# Editing an antibody Fv against ChrR

Our target was the transcription negative regulator ChrR, from unclassified Candidatus Rokubacteria: MTTPRSLFVDVASRPWQERRPGIHWKVLWEEGDRRAVLMRYAPGASIPRHRHLGDEQIFVLEGSVTDDTGTCTRGNYARRPPGCVHSVVSHDGALVLALMTGGTEPVETVAHGARDG

Our starting binder was this antibody Fv: VH: QVQLVQSGAEVKKPGASVKVSCKASGYTFTLYAISWVRQAPGQGLEWMGWISASYGKTNYAQKLQGRVTMTTDTSTSTAYMELRSLRSDDTAVYYCARLGNDFDYWLDLWGRGTLVTVSS VL: DIQMTQSPSSVSASVGDRVTITCRASQGIDTDLAWYQQKPGKAPKLLIYAASILQSGVPSRFSGSGSGTDFTLTISSLQPEDFATYYCQQYYNTSSTFGGGTKVEIK

The site ran from R19, R20, W25 and R35 across I47 and H50 to the stretch from G102 to E108. Binder residues carry HC or LC, for heavy or light chain, and are numbered sequentially along each chain. Unlabelled residues are the target's. Every structure and binding effect you will meet here was computed, not measured.

## HC L99H and HC D102L

We began in CDR-H3, where HC L99 grazed P106, and HC D102 lay against W25 and formed a salt bridge with R35. The predicted verdict on this pair was a large loss. No reliable pose emerged, so contacts could not tell us why.

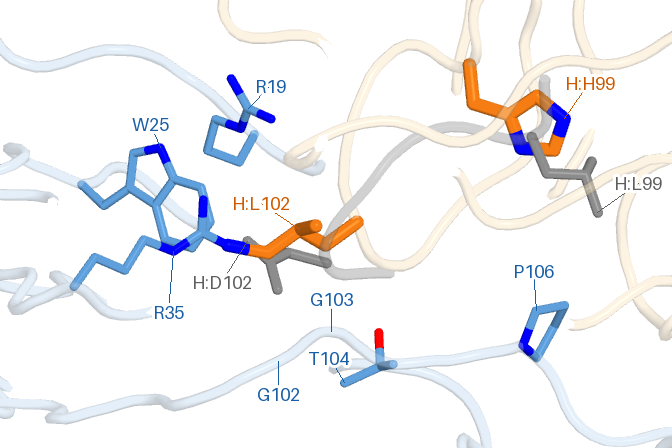
HC D102L and HC L99H near W25, R35 and P106, with old side chains gray, new ones orange and target residues blue. The close-ups each come from a single predicted structure, whose polar contacts are dashed; the discussion ignores those that don't recur across predictions.

## HC D102A and HC Y105F

The next candidate shortened that aspartate and took the hydroxyl off HC Y105, which rested on E105 and P106. Its predicted binding resembled that of the best design so far, still the start. HC A102 hydrogen-bonded to T104 through its backbone, and HC F105 added T104 to its packing. The R35 salt bridge seemed replaceable.

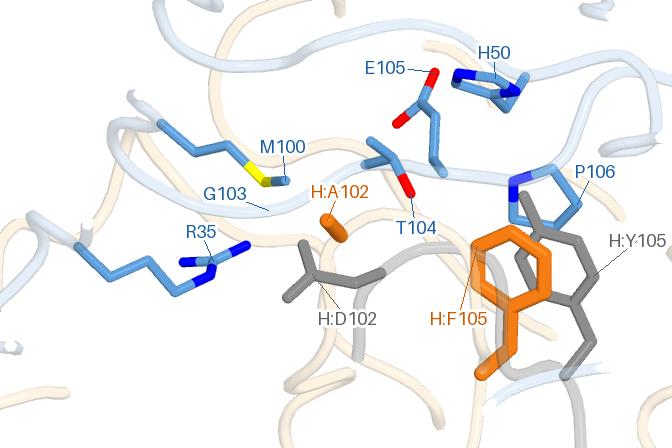
HC D102A and HC Y105F with R35, T104, E105 and P106.

## HC L31V

In CDR-H1, HC L31 touched D33 and G102. Shortening it to valine left modelled binding about as it was. Valine reached only D33, so the G102 contact probably counted for little.

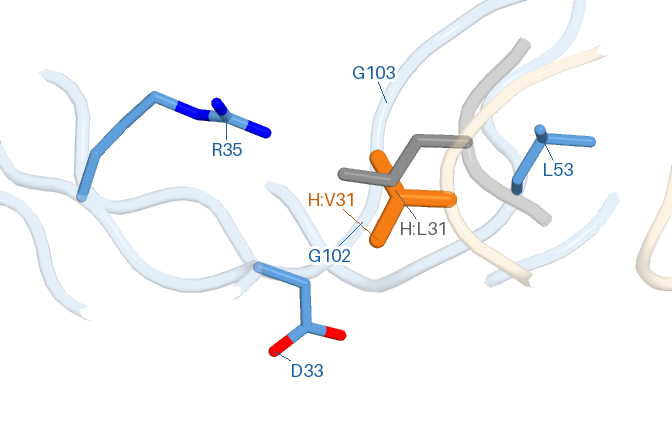
HC L31V beside D33 and G102.

## HC D102K, HC Y105P and LC T94S

This candidate changed the aspartate at R35, the ring on P106, and LC T94, which lay along P106 to E108 and hydrogen-bonded to E108. Scoring it suggested far poorer binding. No pose was dependable. Lysine may have been repelled by nearby arginines, or proline may have distorted the loop.

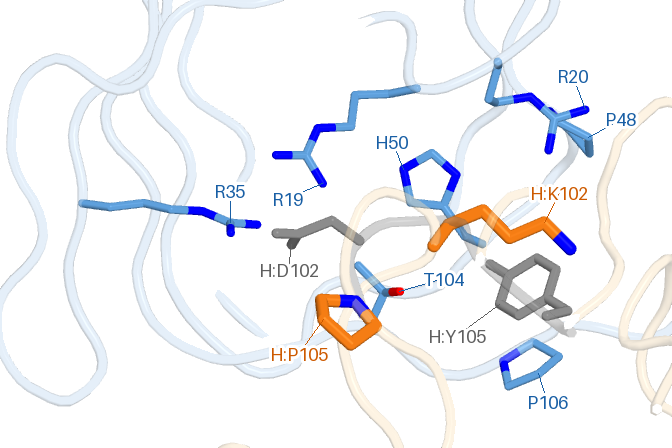
HC D102K and HC Y105P near R19, R35 and P106.

## HC Y32G, LC Y49D and LC I53S

HC Y32 brushed L53, LC Y49 hydrogen-bonded to the E18 backbone, and LC I53 leaned on E18 and R20. For these three edits, the computed verdict was a loss. The model settled on no pose; perhaps too much bulk went at once.

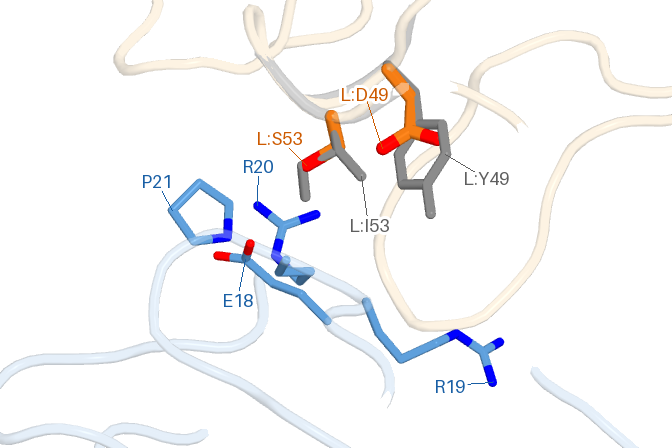
LC I53S and LC Y49D, laid onto the earlier design's pose, near E18, R19 and R20.

## HC D102F and HC D104N

Here we replaced two CDR-H3 aspartates, which paired with R35 and R19 respectively. Predicted binding roughly matched that of the starting design. HC F102 nestled against W25 and M100, while HC N104 hardly reached R19. New packing may have offset the lost charge pairs.

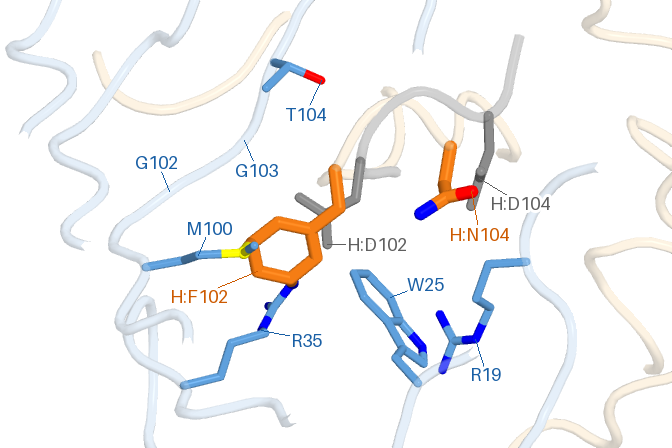
HC D102F and HC D104N with R19, W25, R35 and M100.

## HC Y105W and LC Y92F

HC Y105 sat on E105 and P106, while LC Y92 had no consistent target contact. Together, these edits strengthened predicted binding, and we carried both forward. The tryptophan also covered H50 and T104 and hydrogen-bonded to the T104 backbone. LC F92 still made no lasting contact, so the larger ring was the likelier contributor, although it was never tested alone.

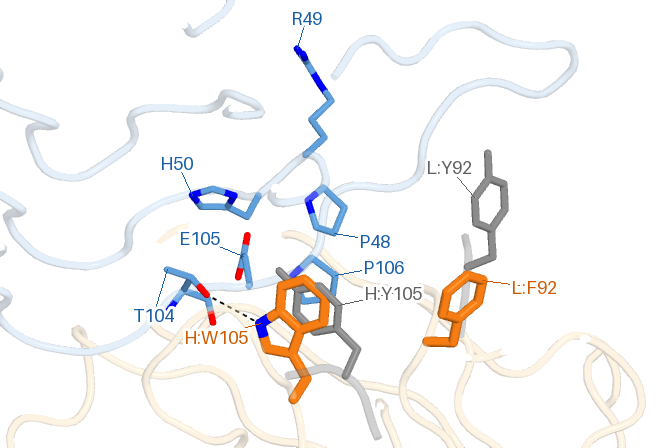
HC Y105W and LC Y92F, with H50, T104, E105 and P106.

## HC F103L, HC D104Y and LC D30E

HC F103 sat among W25, I47, H50 and T104. HC D104 now only skimmed R19, as LC D30 did R20. Scoring this candidate suggested poorer binding than the best design so far. HC Y104 engaged R19 and R20, and LC E30 formed a salt bridge with R20, but HC L103 kept only I47. Those additions apparently could not repay the loss of a well-enclosed ring.

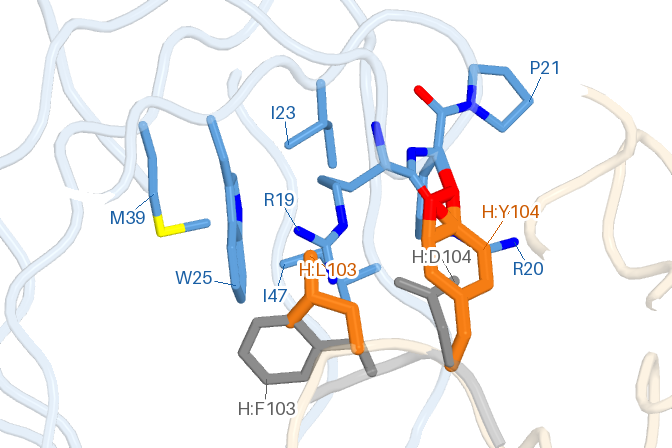
HC F103L and HC D104Y with R19, R20, W25 and I47.

## HC D104N

Next, the aspartate skimming R19 became an amide, with nothing else changed. The predicted verdict was a gain, and the edit stayed. HC N104 hydrogen-bonded to the R19 backbone, while the backbones of HC N101 and HC F103 found R35 and R20. An amide can donate a hydrogen bond to a backbone carbonyl, which a carboxylate cannot, and that may have reseated the loop.

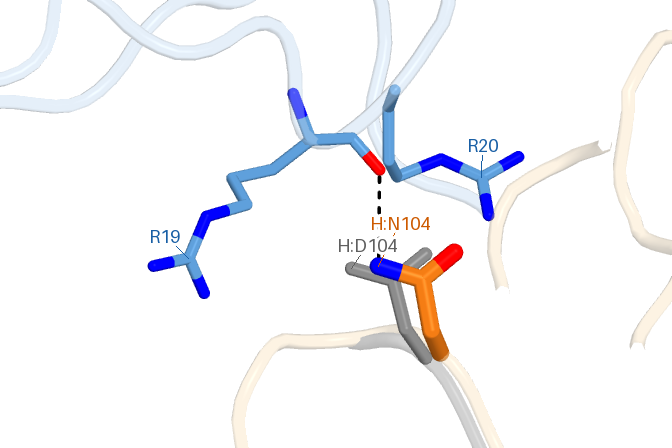
HC D104N beside R19 and R20.

## HC F29L, HC I34L and HC G100S

Neither HC F29 nor HC I34 steadily touched the target, and HC G100 just grazed T104. This candidate's predicted binding surpassed that of the best design so far, so we kept all three edits. Their own contacts were unchanged, but HC N101 gained a hydrogen bond to R35. Any benefit was probably indirect, through loop shape.

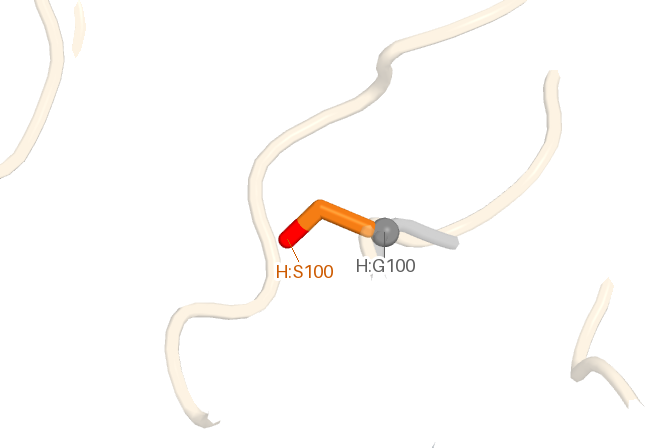
HC G100S, with no target residue close enough to be drawn.

## HC Y27G

In CDR-H1, HC Y27 made only glancing contact with D33. Replacing it with glycine weakened modelled binding. The glancing contact remained, while LC T31 lost P21. Contacts explained little; the ring may have braced its own loop.

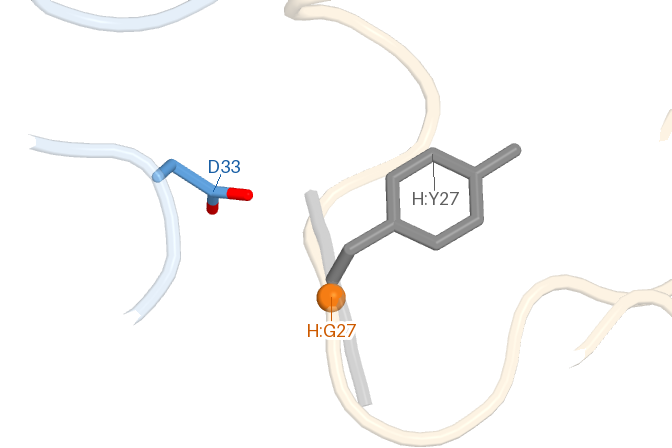
HC Y27G near D33.

## HC N104D

By now HC N104 hydrogen-bonded to both R20 and the R19 backbone. Scoring its return to aspartate suggested poorer binding. Salt bridges formed from HC D104 to R20 and from HC D102 to R35, but the bond to the R19 backbone vanished, along with HC F103's bond to R20. Those hydrogen bonds seemed worth more than charge pairing.

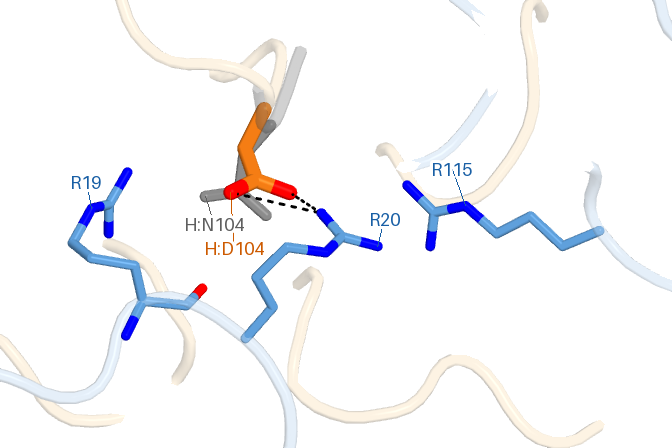
HC N104D beside R19 and R20.

## HC W50Y and LC Y49F

HC W50 rested on E105 and P106, and the framework residue LC Y49 now lay against R19 and hydrogen-bonded to it. The computed verdict on this pair was a gain, and both edits were retained. HC Y50 only brushed its partners, and LC F49 kept the packing without the hydrogen bond. These reduced contacts did not explain the result.

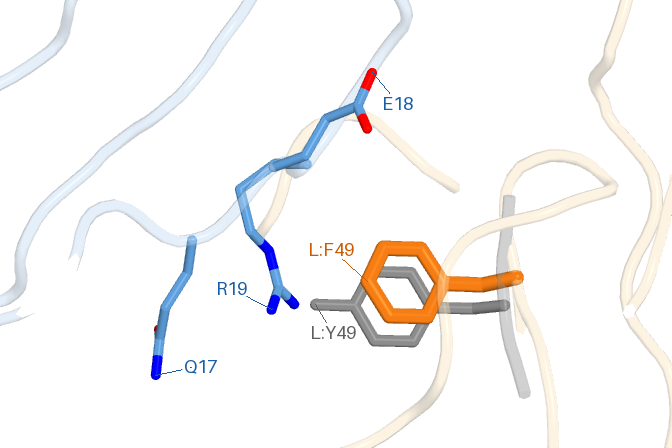
LC Y49F with E18 and R19.

## HC S52H and HC D102Y

HC S52 hydrogen-bonded to E105, while HC D102 now touched W25 and paired with R19. This candidate's predicted binding trailed far behind the best design so far. HC Y102 reached M39, M100 and E56, but HC H52 traded E105 for L53, the pose shifted, and HC T28 lost its hydrogen bonds to D33. Phenylalanine had been tolerated at HC 102 in an earlier design, so I would not blame ring size alone.

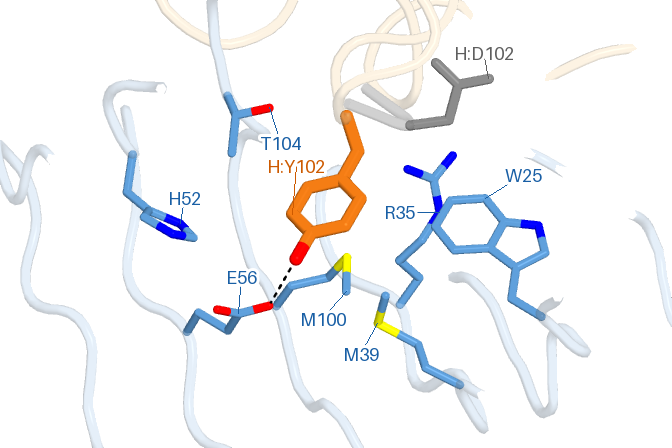
HC D102Y among W25, M39, E56 and M100.

## LC I53V and LC T94E

LC I53 leaned on E18 and R19, and LC T94 still lay along P106 to E108. These edits left predicted binding essentially unchanged. Valine gave up R19. Glutamate gave up P106 but hydrogen-bonded to the E108 backbone, and LC N93 also engaged E108. The exchanges may have balanced out.

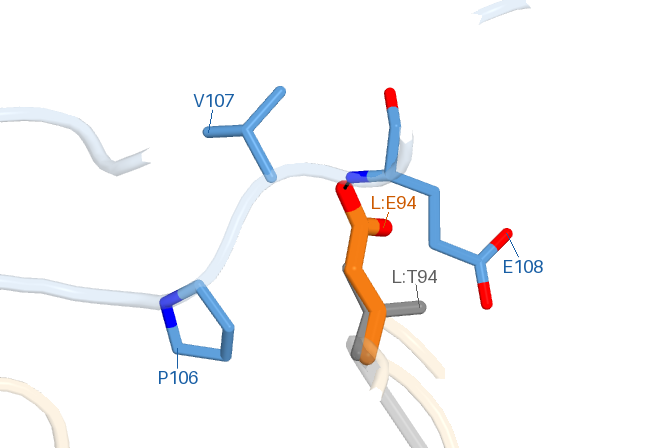
LC T94E along P106, V107 and E108.

## HC Y32P and LC A50S

HC Y32 now hydrogen-bonded to D33 and covered G102 and G103, while LC A50 grazed R19. Scoring the pair suggested far poorer binding. LC S50 bonded to the R19 backbone, but the proline scarcely touched the target, HC T28 lost D33 and HC L31 lost T101. The likely cost was a loosened CDR-H1.

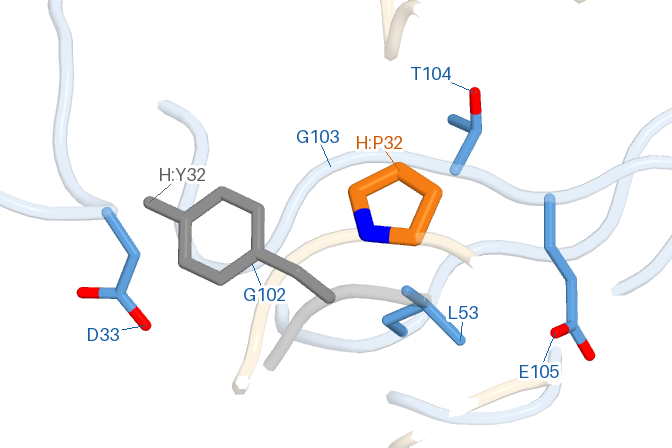
HC Y32P near D33, G102 and G103.

## HC Y55W, HC G56A and LC F49D

HC Y55 lay on R51, L53 and G83, HC G56 had no steady partner, and LC F49 rested against R19. The predicted verdict was a loss. Tryptophan exchanged L53 for P82, alanine found no partner, and aspartate formed a salt bridge with R19. Charge may have been a poor substitute for the ring, though the CDR-H2 edits could also have been responsible.

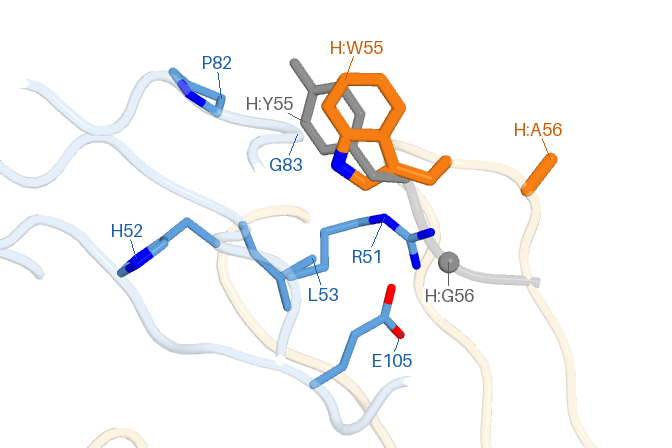
HC Y55W and HC G56A near R51, L53, P82 and G83.

## The final design and what ChrR wants

The best design overall carried HC F29L, HC I34L, HC W50Y, HC G100S, HC D104N, HC Y105W, LC Y49F and LC Y92F. It was predicted to bind far better than the start, with a confidently modelled interface.

Here is its sequence: VH: QVQLVQSGAEVKKPGASVKVSCKASGYTLTLYALSWVRQAPGQGLEWMGYISASYGKTNYAQKLQGRVTMTTDTSTSTAYMELRSLRSDDTAVYYCARLSNDFNWWLDLWGRGTLVTVSS VL: DIQMTQSPSSVSASVGDRVTITCRASQGIDTDLAWYQQKPGKAPKLLIFAASILQSGVPSRFSGSGSGTDFTLTISSLQPEDFATYYCQQYFNTSSTFGGGTKVEIK

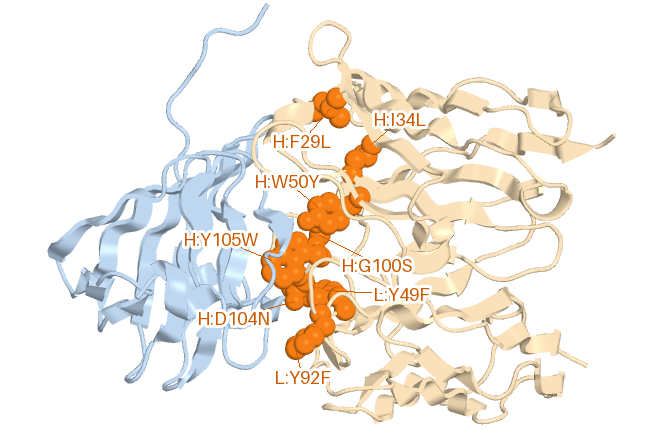
The final complex, with the target pale blue, the binder pale orange and side chains that differ from the start as orange spheres.

So what did the predictions favor? At the centre, they favored two CDR-H3 aromatics: HC F103 among W25, I47, H50 and M100, and HC W105 across H50 and T104 to P106. Between them, they preferred asparagine to aspartate at HC 104, hydrogen-bonding to R19 and R20. That was our firmest lesson, tested alone in both directions.

Around that core, the favored design held D33 with the hydrogen-bonding HC T28 and HC Y32, R35 with HC N101, and E105 with the small HC S52. It set rings against arginines, HC Y55 on R51 and LC F49 on R19, and kept salt bridges from HC D102 to R19 and LC D32 to R20. HC 31, LC 53 and LC 94 tolerated the modest changes seen in the neutral candidates.

The predictions argued against removing HC Y27 and, less certainly because the edits came in groups, against proline at HC 32 or HC 105, leucine at HC 103 and aspartate at LC 49. Even on this arginine-rich surface, an added salt bridge was no guarantee of better predicted binding.